User: The target is an Hsp20/alpha crystallin family protein from Bacillaceae: MDSWSKMMDWKQMADKYINQSFFPNQQEYPKSSGPQVNIYESDNELLCMVSLPGLNHIDDVELYVYKSSIKLIGNTSLHTHGMSIKQDEIFQGRFEREVPLPYSVREDPIDAYYQKGVLYIRLYRLLTDDRPRKKVDIKYHAD
The starting binder is a nanobody: DVQLQASGGGSVQAGGSLRLSCVASQNIFTFVSMGWYRQVPGSQRERVALILDDDLIYAGSVEGRFTISRDNAKNSIYLQMNNLKPEDSAVYYCRAFLERFYWGQGTQVTVSS

Co-folded model of the target and the binder:
Amino acid sequence: MDSWSKMMDWKQMADKYINQSFFPNQQEYPKSSGPQVNIYESDNELLCMVSLPGLNHIDDVELYVYKSSIKLIGNTSLHTHGMSIKQDEIFQGRFEREVPLPYSVREDPIDAYYQKGVLYIRLYRLLTDDRPRKKVDIKYHAD
Amino acid sequence: DVQLQASGGGSVQAGGSLRLSCVASQNIFTFVSMGWYRQVPGSQRERVALILDDDLIYAGSVEGRFTISRDNAKNSIYLQMNNLKPEDSAVYYCRAFLERFYWGQGTQVTVSS
């Protein structure tokens, strides 16, 4: 039971109180916790596409590849000199996002490049030989 | 703004050791990432070693020879560099990520054969 259940039933309240006061929506939580990511799969290959418009320098993003996830940290900015923002839907600013992968991937090769506002990441499935090669001694436990 | 002060560079013979230090102007326990990069003139900066969410990550070329460590009480990270090779000669930079990436000034490491 979390803090939501202690104070009120958020699920029931969200359906009745649609003015976005009690249920997380666009106004109470960030619409995006970071850049949007698509993952495509073909055979044993993954292609991740990360929307990062306004990356001023490649050093403003860092990619980490774990066994079954990727992590992106960085900062992007869409500079507008002397203009006021009137609508703000394109992600920008600080991000720290870990994205699960559909399966485990190899440490190499990993290809990553940035082009026209998109970071492309190519990963390859980790295929393991799961046939046992060890003799396993079977122990008898009398108790 | 976060300020990073790197020190400890110098000249050593191949096979020698050096220890780099980087002191931050604020508590480092809030940093998502903090670590070391190096650059040889005319090349891109390359990641050497970093601490990311308590994971230690090393470049393959330094694994087993370099050790990154953290002292939260001193707002510092260190890079212990053992069995140095001429290929390790570079300007070493400290970098941290909080709301954006911050860089320290470089410290030169020169390894003579």
How does it sit on the target?

Reply: All structures and outcomes here are computed, not measured. Numbering is sequential along each chain, without an antibody scheme.

The binder covers a patch of target strands. In CDR3, F97 rests on target I73, G74 and R94, and F101 on target D60, V61, E62, I73 and G74. Binder Y37, R47 and R95 engage target E62, while CDR2 gathers around target Y64.

User: In the first trial, is S33->R/L52->I/F101->Y predicted to bind better?

Reply: No, far worse. In the parent, the best design so far, CDR1's S33 grazes target Y64 and I73, L52 leans on target Y64, and F101 covers its patch. The variant has no reliable pose, and no single mutation can be blamed.

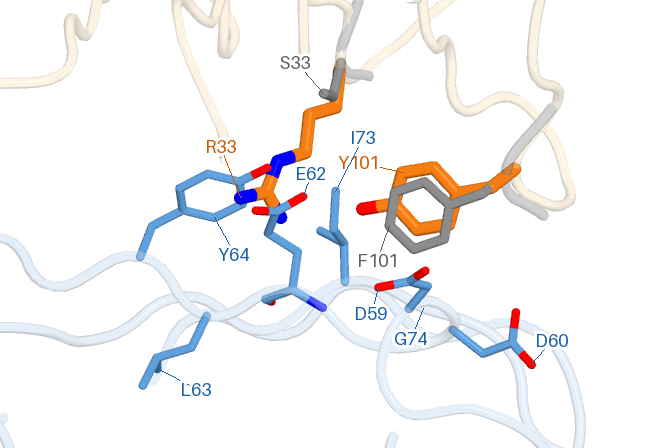
F101->Y and S33->R on the parent's pose near target E62, Y64 and I73, with old side chains gray, new ones orange and target residues blue. In every panel, a dashed line is a polar contact in that particular model; some don't hold up in repeat predictions, and the text doesn't count them.

User: Might F97->N be expected to bind more poorly?

Reply: Yes, much poorer binding is expected. No dependable pose remains, probably because a small polar amide cannot replace the ring covering target I73, G74 and R94.

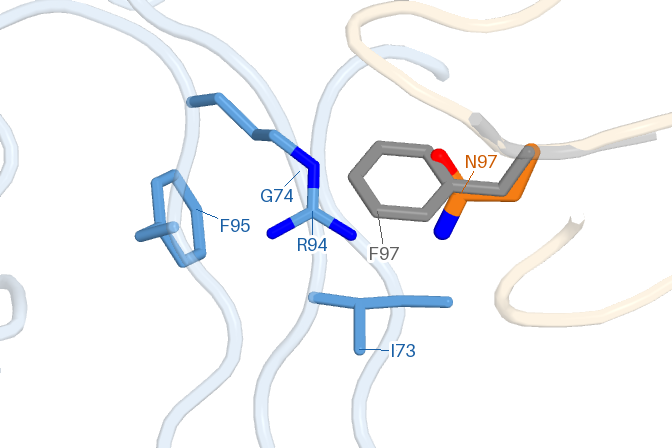
F97->N on the parent's pose, near target I73, G74 and R94.

User: Is L52->F/R95->G a worse binder than the parent?

Reply: Yes, it is predicted to bind far worse. Glycine removes the salt bridge to target E62, and phenylalanine adds bulk by target Y64. Either could explain why the pose becomes uncertain.

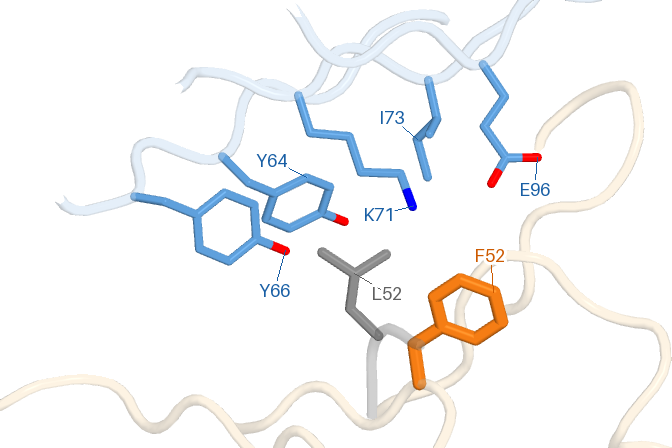
L52->F on the parent's pose, near target Y64, Y66 and K71.

User: Describe the change in predicted affinity from I57->L/F97->D/L98->I.

Reply: It falls sharply. In the parent, I57 touches target Y64 and L98's backbone bonds to target R94; the variant cannot be placed confidently. Trading F97's ring for a charge is a plausible cause, given the F97->N result.

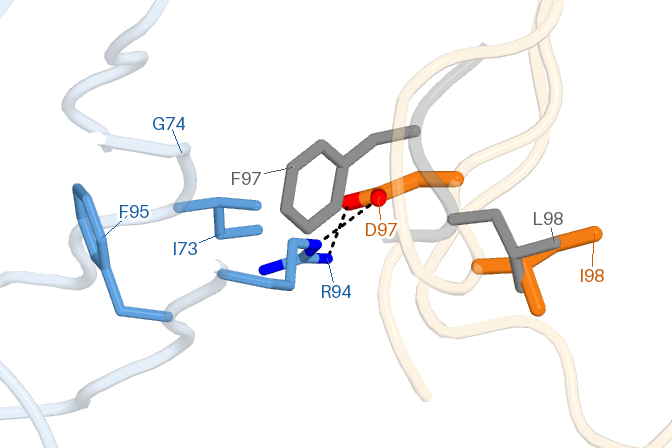
F97->D and L98->I near target I73, G74 and R94.

User: Is L98->Q stronger, weaker or unchanged?

Reply: Essentially unchanged in predicted binding. The pose shifts, but the hydrogen bond to target R94 survives. It comes from the binder's backbone, which probably explains why a polar side chain is tolerated.

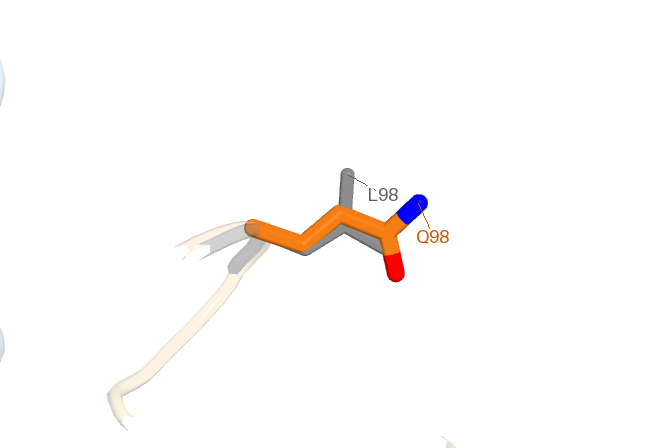
L98->Q with the parent laid onto the new pose and no target residue close enough to draw.

User: Does R95->K/F97->S/R100->Q bind better?

Reply: No, it is modelled as far worse. The parent's R95 pairs with target E62 and its R100 lies against target N75, while the variant finds no convincing pose. Lysine keeps the charge, so the missing F97 ring is a likelier suspect, though not isolated here.

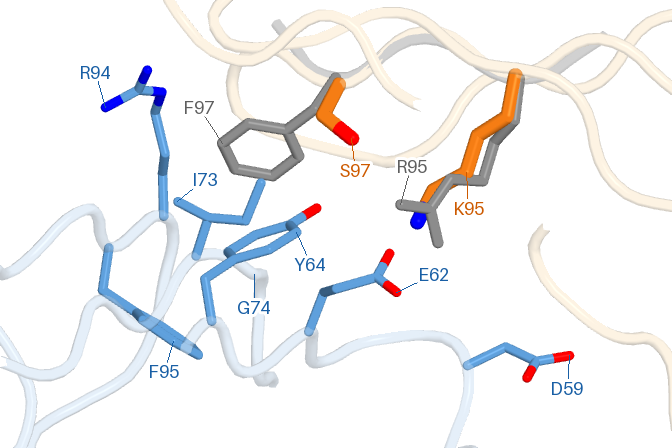
F97->S and R95->K on the parent's pose, near target E62, I73 and R94.

User: Should L98->Y be expected to weaken binding?

Reply: No, predicted binding is similar. The backbone bond to target R94 persists, again suggesting that this side chain matters little. The starting design remains the parent.

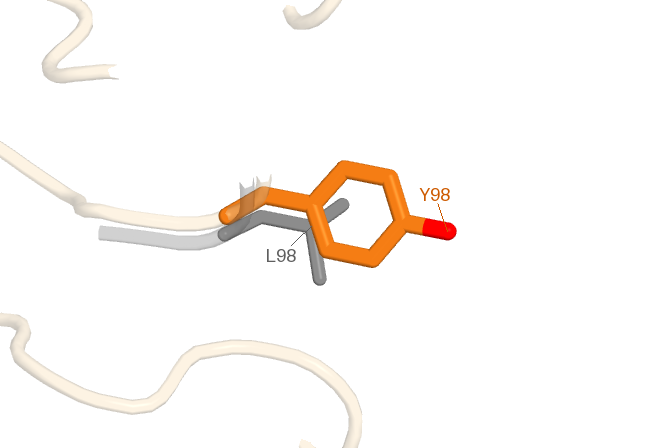
L98->Y, with no target residue near enough to show.

User: Is the binder worse after T30->N/R95->K/E99->D?

Reply: No, it is predicted to bind better, and all three mutations carry forward. K95 keeps the salt bridge to target E62, packs against it, and adds a hydrogen bond to target D59's backbone, although binder R47 loses its own bridge to E62. N30, like T30, makes no lasting contact, and D99 retains the backbone bond to target N75. Lysine's compact charged tip may suit this acidic spot, but its share is not isolated.

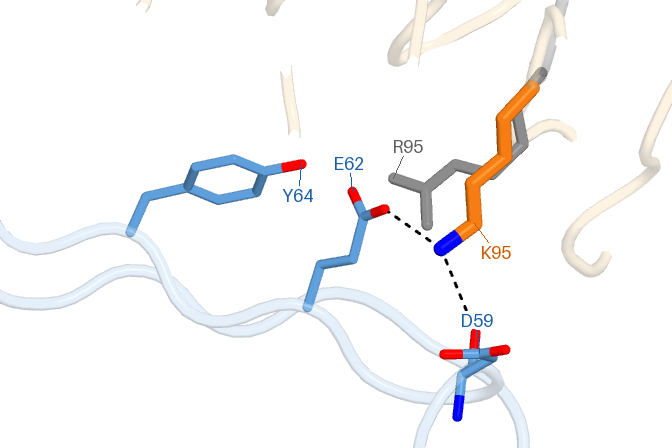
R95->K near target D59, E62 and Y64.

User: How does predicted affinity respond to V32->A/D99->S?

Reply: It drops steeply. The parent's V32 touches target E96, and its D99 backbone bonds to target N75. Alanine offers less packing and serine might alter the loop, but without a trustworthy pose the cause stays open.

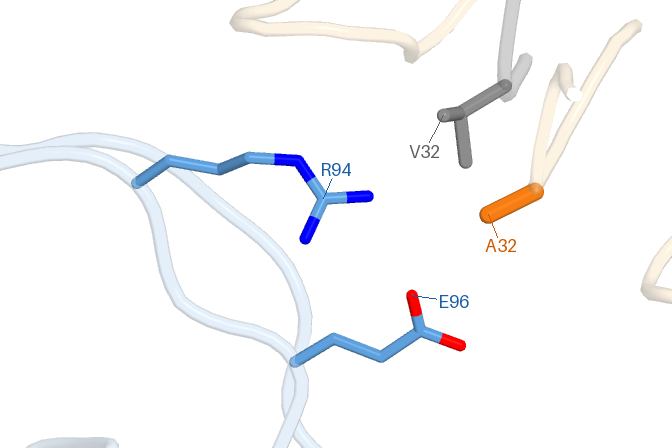
V32->A near target R94 and E96.

User: Sort F101->S: stronger, weaker or no change.

Reply: Much weaker, by prediction. Serine cannot span target D60, V61, E62, I73 and G74 as the ring does, and no clear pose emerges. F101 appears to be an anchor.

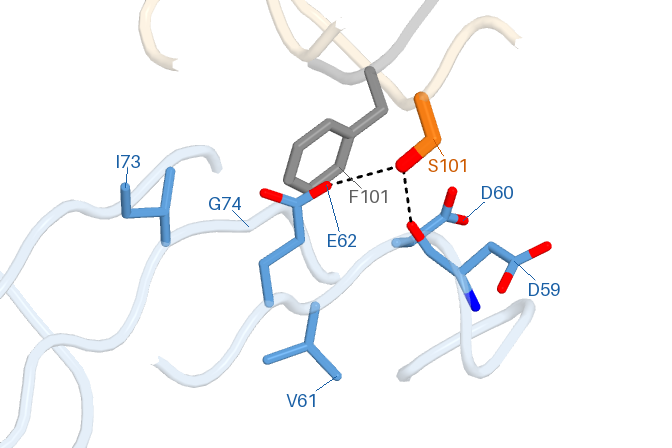
F101->S near target D60, V61, E62 and I73.

User: Does L52->F/F101->L improve binding?

Reply: No, computed binding is far worse. The mutations alter L52's contact with target Y64 and F101's broad footprint, leaving the placement unreliable. Leucine is hydrophobic but may be a poor substitute for a flat ring; F52 could also contribute.

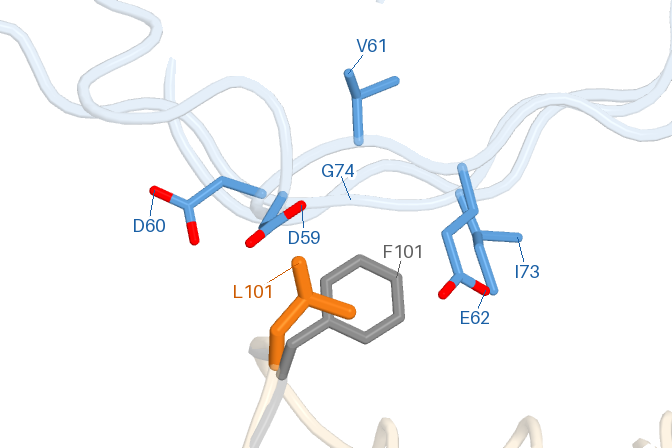
F101->L on the parent's pose, near target V61, E62 and I73.

User: Might L50->M bind more poorly?

Reply: No, better binding is expected, and it joins the parent. In CDR2, L50 packs against target Y64, whereas M50 only brushes it and target E62. The gains lie nearby: binder S33 hydrogen-bonds to target E62, binder R47 bonds to target L63's backbone, and binder I57 regains contact with target Y64. Flexible methionine may let these neighbours settle.

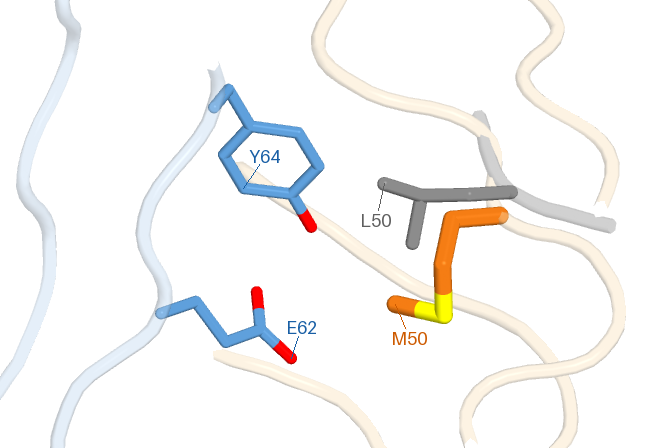
L50->M near target E62 and Y64.

User: Is V32->L/S33->T/F101->I worse than this parent?

Reply: Yes, far worse in predicted binding. The parent's V32 touches target I73 and E96, and its S33 bonds to target E62. The variant's position is unresolved. Losing F101's ring again seems costly, though the larger CDR1 side chains could also crowd the interface.

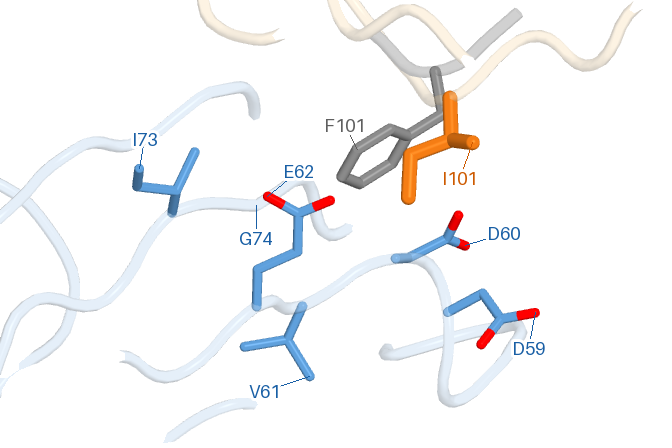
F101->I near target V61, E62, I73 and G74.

User: What happens to predicted affinity with L52->Y/D53->R?

Reply: It rises, and both mutations are kept. L52 touches only target Y64, but Y52 also reaches target Y66, K71 and I73 and hydrogen-bonds to target E96. D53 pairs with target K71 yet sits near the like-charged E96; R53 forms a salt bridge with E96 instead. Binder D55 gains packing on target Y66, while binder V32 leaves E96. Broader coverage and better charge matching may both help.

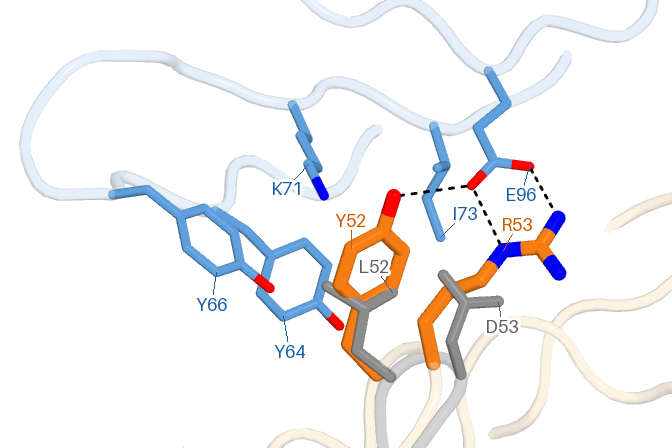
L52->Y and D53->R near target Y64, Y66, K71, I73 and E96.

User: Where does V32->S/S33->N/I57->T fall: stronger, weaker or unchanged?

Reply: Much weaker, as modelled. S32 trades packing on target I73 for a hydrogen bond to target E96. N33 keeps the bond to target E62, adds one to target Y64 and touches target I73. However, T57 loses contact with Y64, framework R47 lets go of target L63 and Y64, and framework R45 loses its salt bridge to target D59. The new bonds apparently cannot repay those losses.

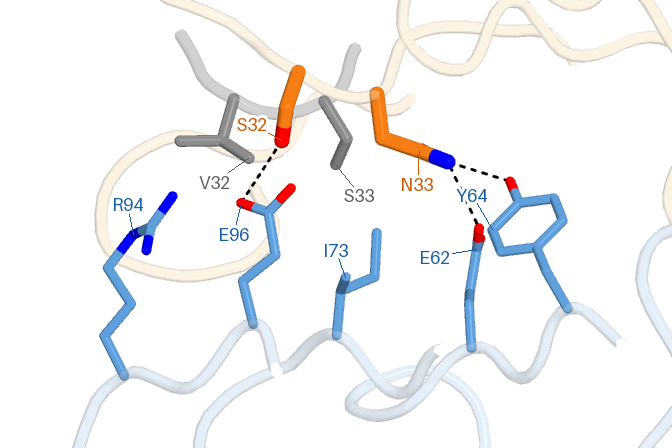
S33->N and V32->S near target E62, Y64, I73 and E96.

User: Does the binder do better with R53->Y?

Reply: No, predicted binding is about the same, so R53 stays. Y53 replaces the salt bridge to target E96 with a hydrogen bond. Binder Y52 loses its bond to that glutamate, and binder V32 touches it again. A positive charge at 53 therefore seems optional.

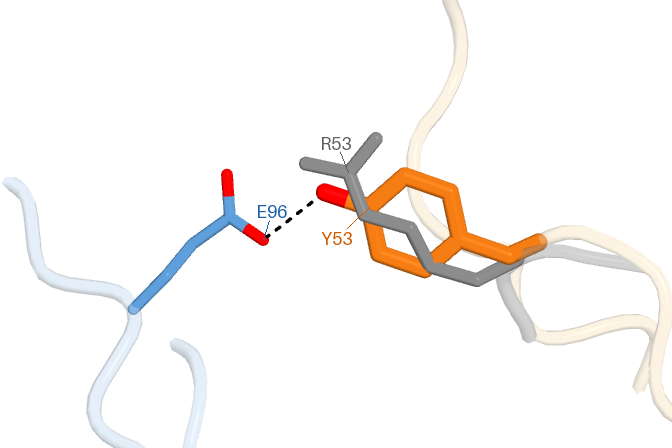
R53->Y near target E96.

User: Which design is best overall?

Reply: The one carrying T30->N/L50->M/L52->Y/D53->R/R95->K/E99->D, which has a confidently modelled interface and is predicted to bind far better than the start.

Its sequence is: DVQLQASGGGSVQAGGSLRLSCVASQNIFNFVSMGWYRQVPGSQRERVAMIYRDDLIYAGSVEGRFTISRDNAKNSIYLQMNNLKPEDSAVYYCKAFLDRFYWGQGTQVTVSS

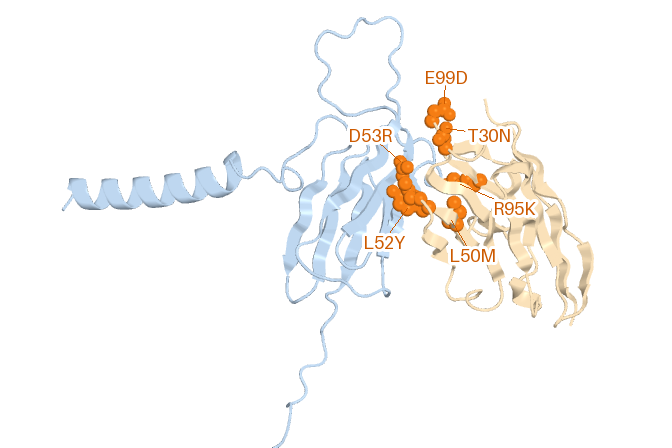
The final complex, with the target pale blue, the binder pale orange and side chains that differ from the start as orange spheres.

User: What does this target want from a binder?

Reply: The predictions favor phenylalanines at binder 97 and 101, covering target I73 and G74. Between them, binder 98 and 99 supply backbone hydrogen bonds, and 98 accepts leucine, glutamine or tyrosine.

Acidic target D59 and E62 suit positive partners such as K95 and R45, with hydroxyls from S33 and Y37. Around target Y64, the favored binder combination is flexible M50, aromatic Y52 and hydrophobic I57. Target E96 suits a hydrogen-bond donor at binder 53, either arginine or tyrosine.

The predictions argue against replacing either phenylalanine, most clearly with a small polar residue. More tentatively, since these mutations come only in combinations, they disfavor removing the charge at binder 95, altering binder 32 and 33, or gaining polar contacts at the cost of packing on target Y64.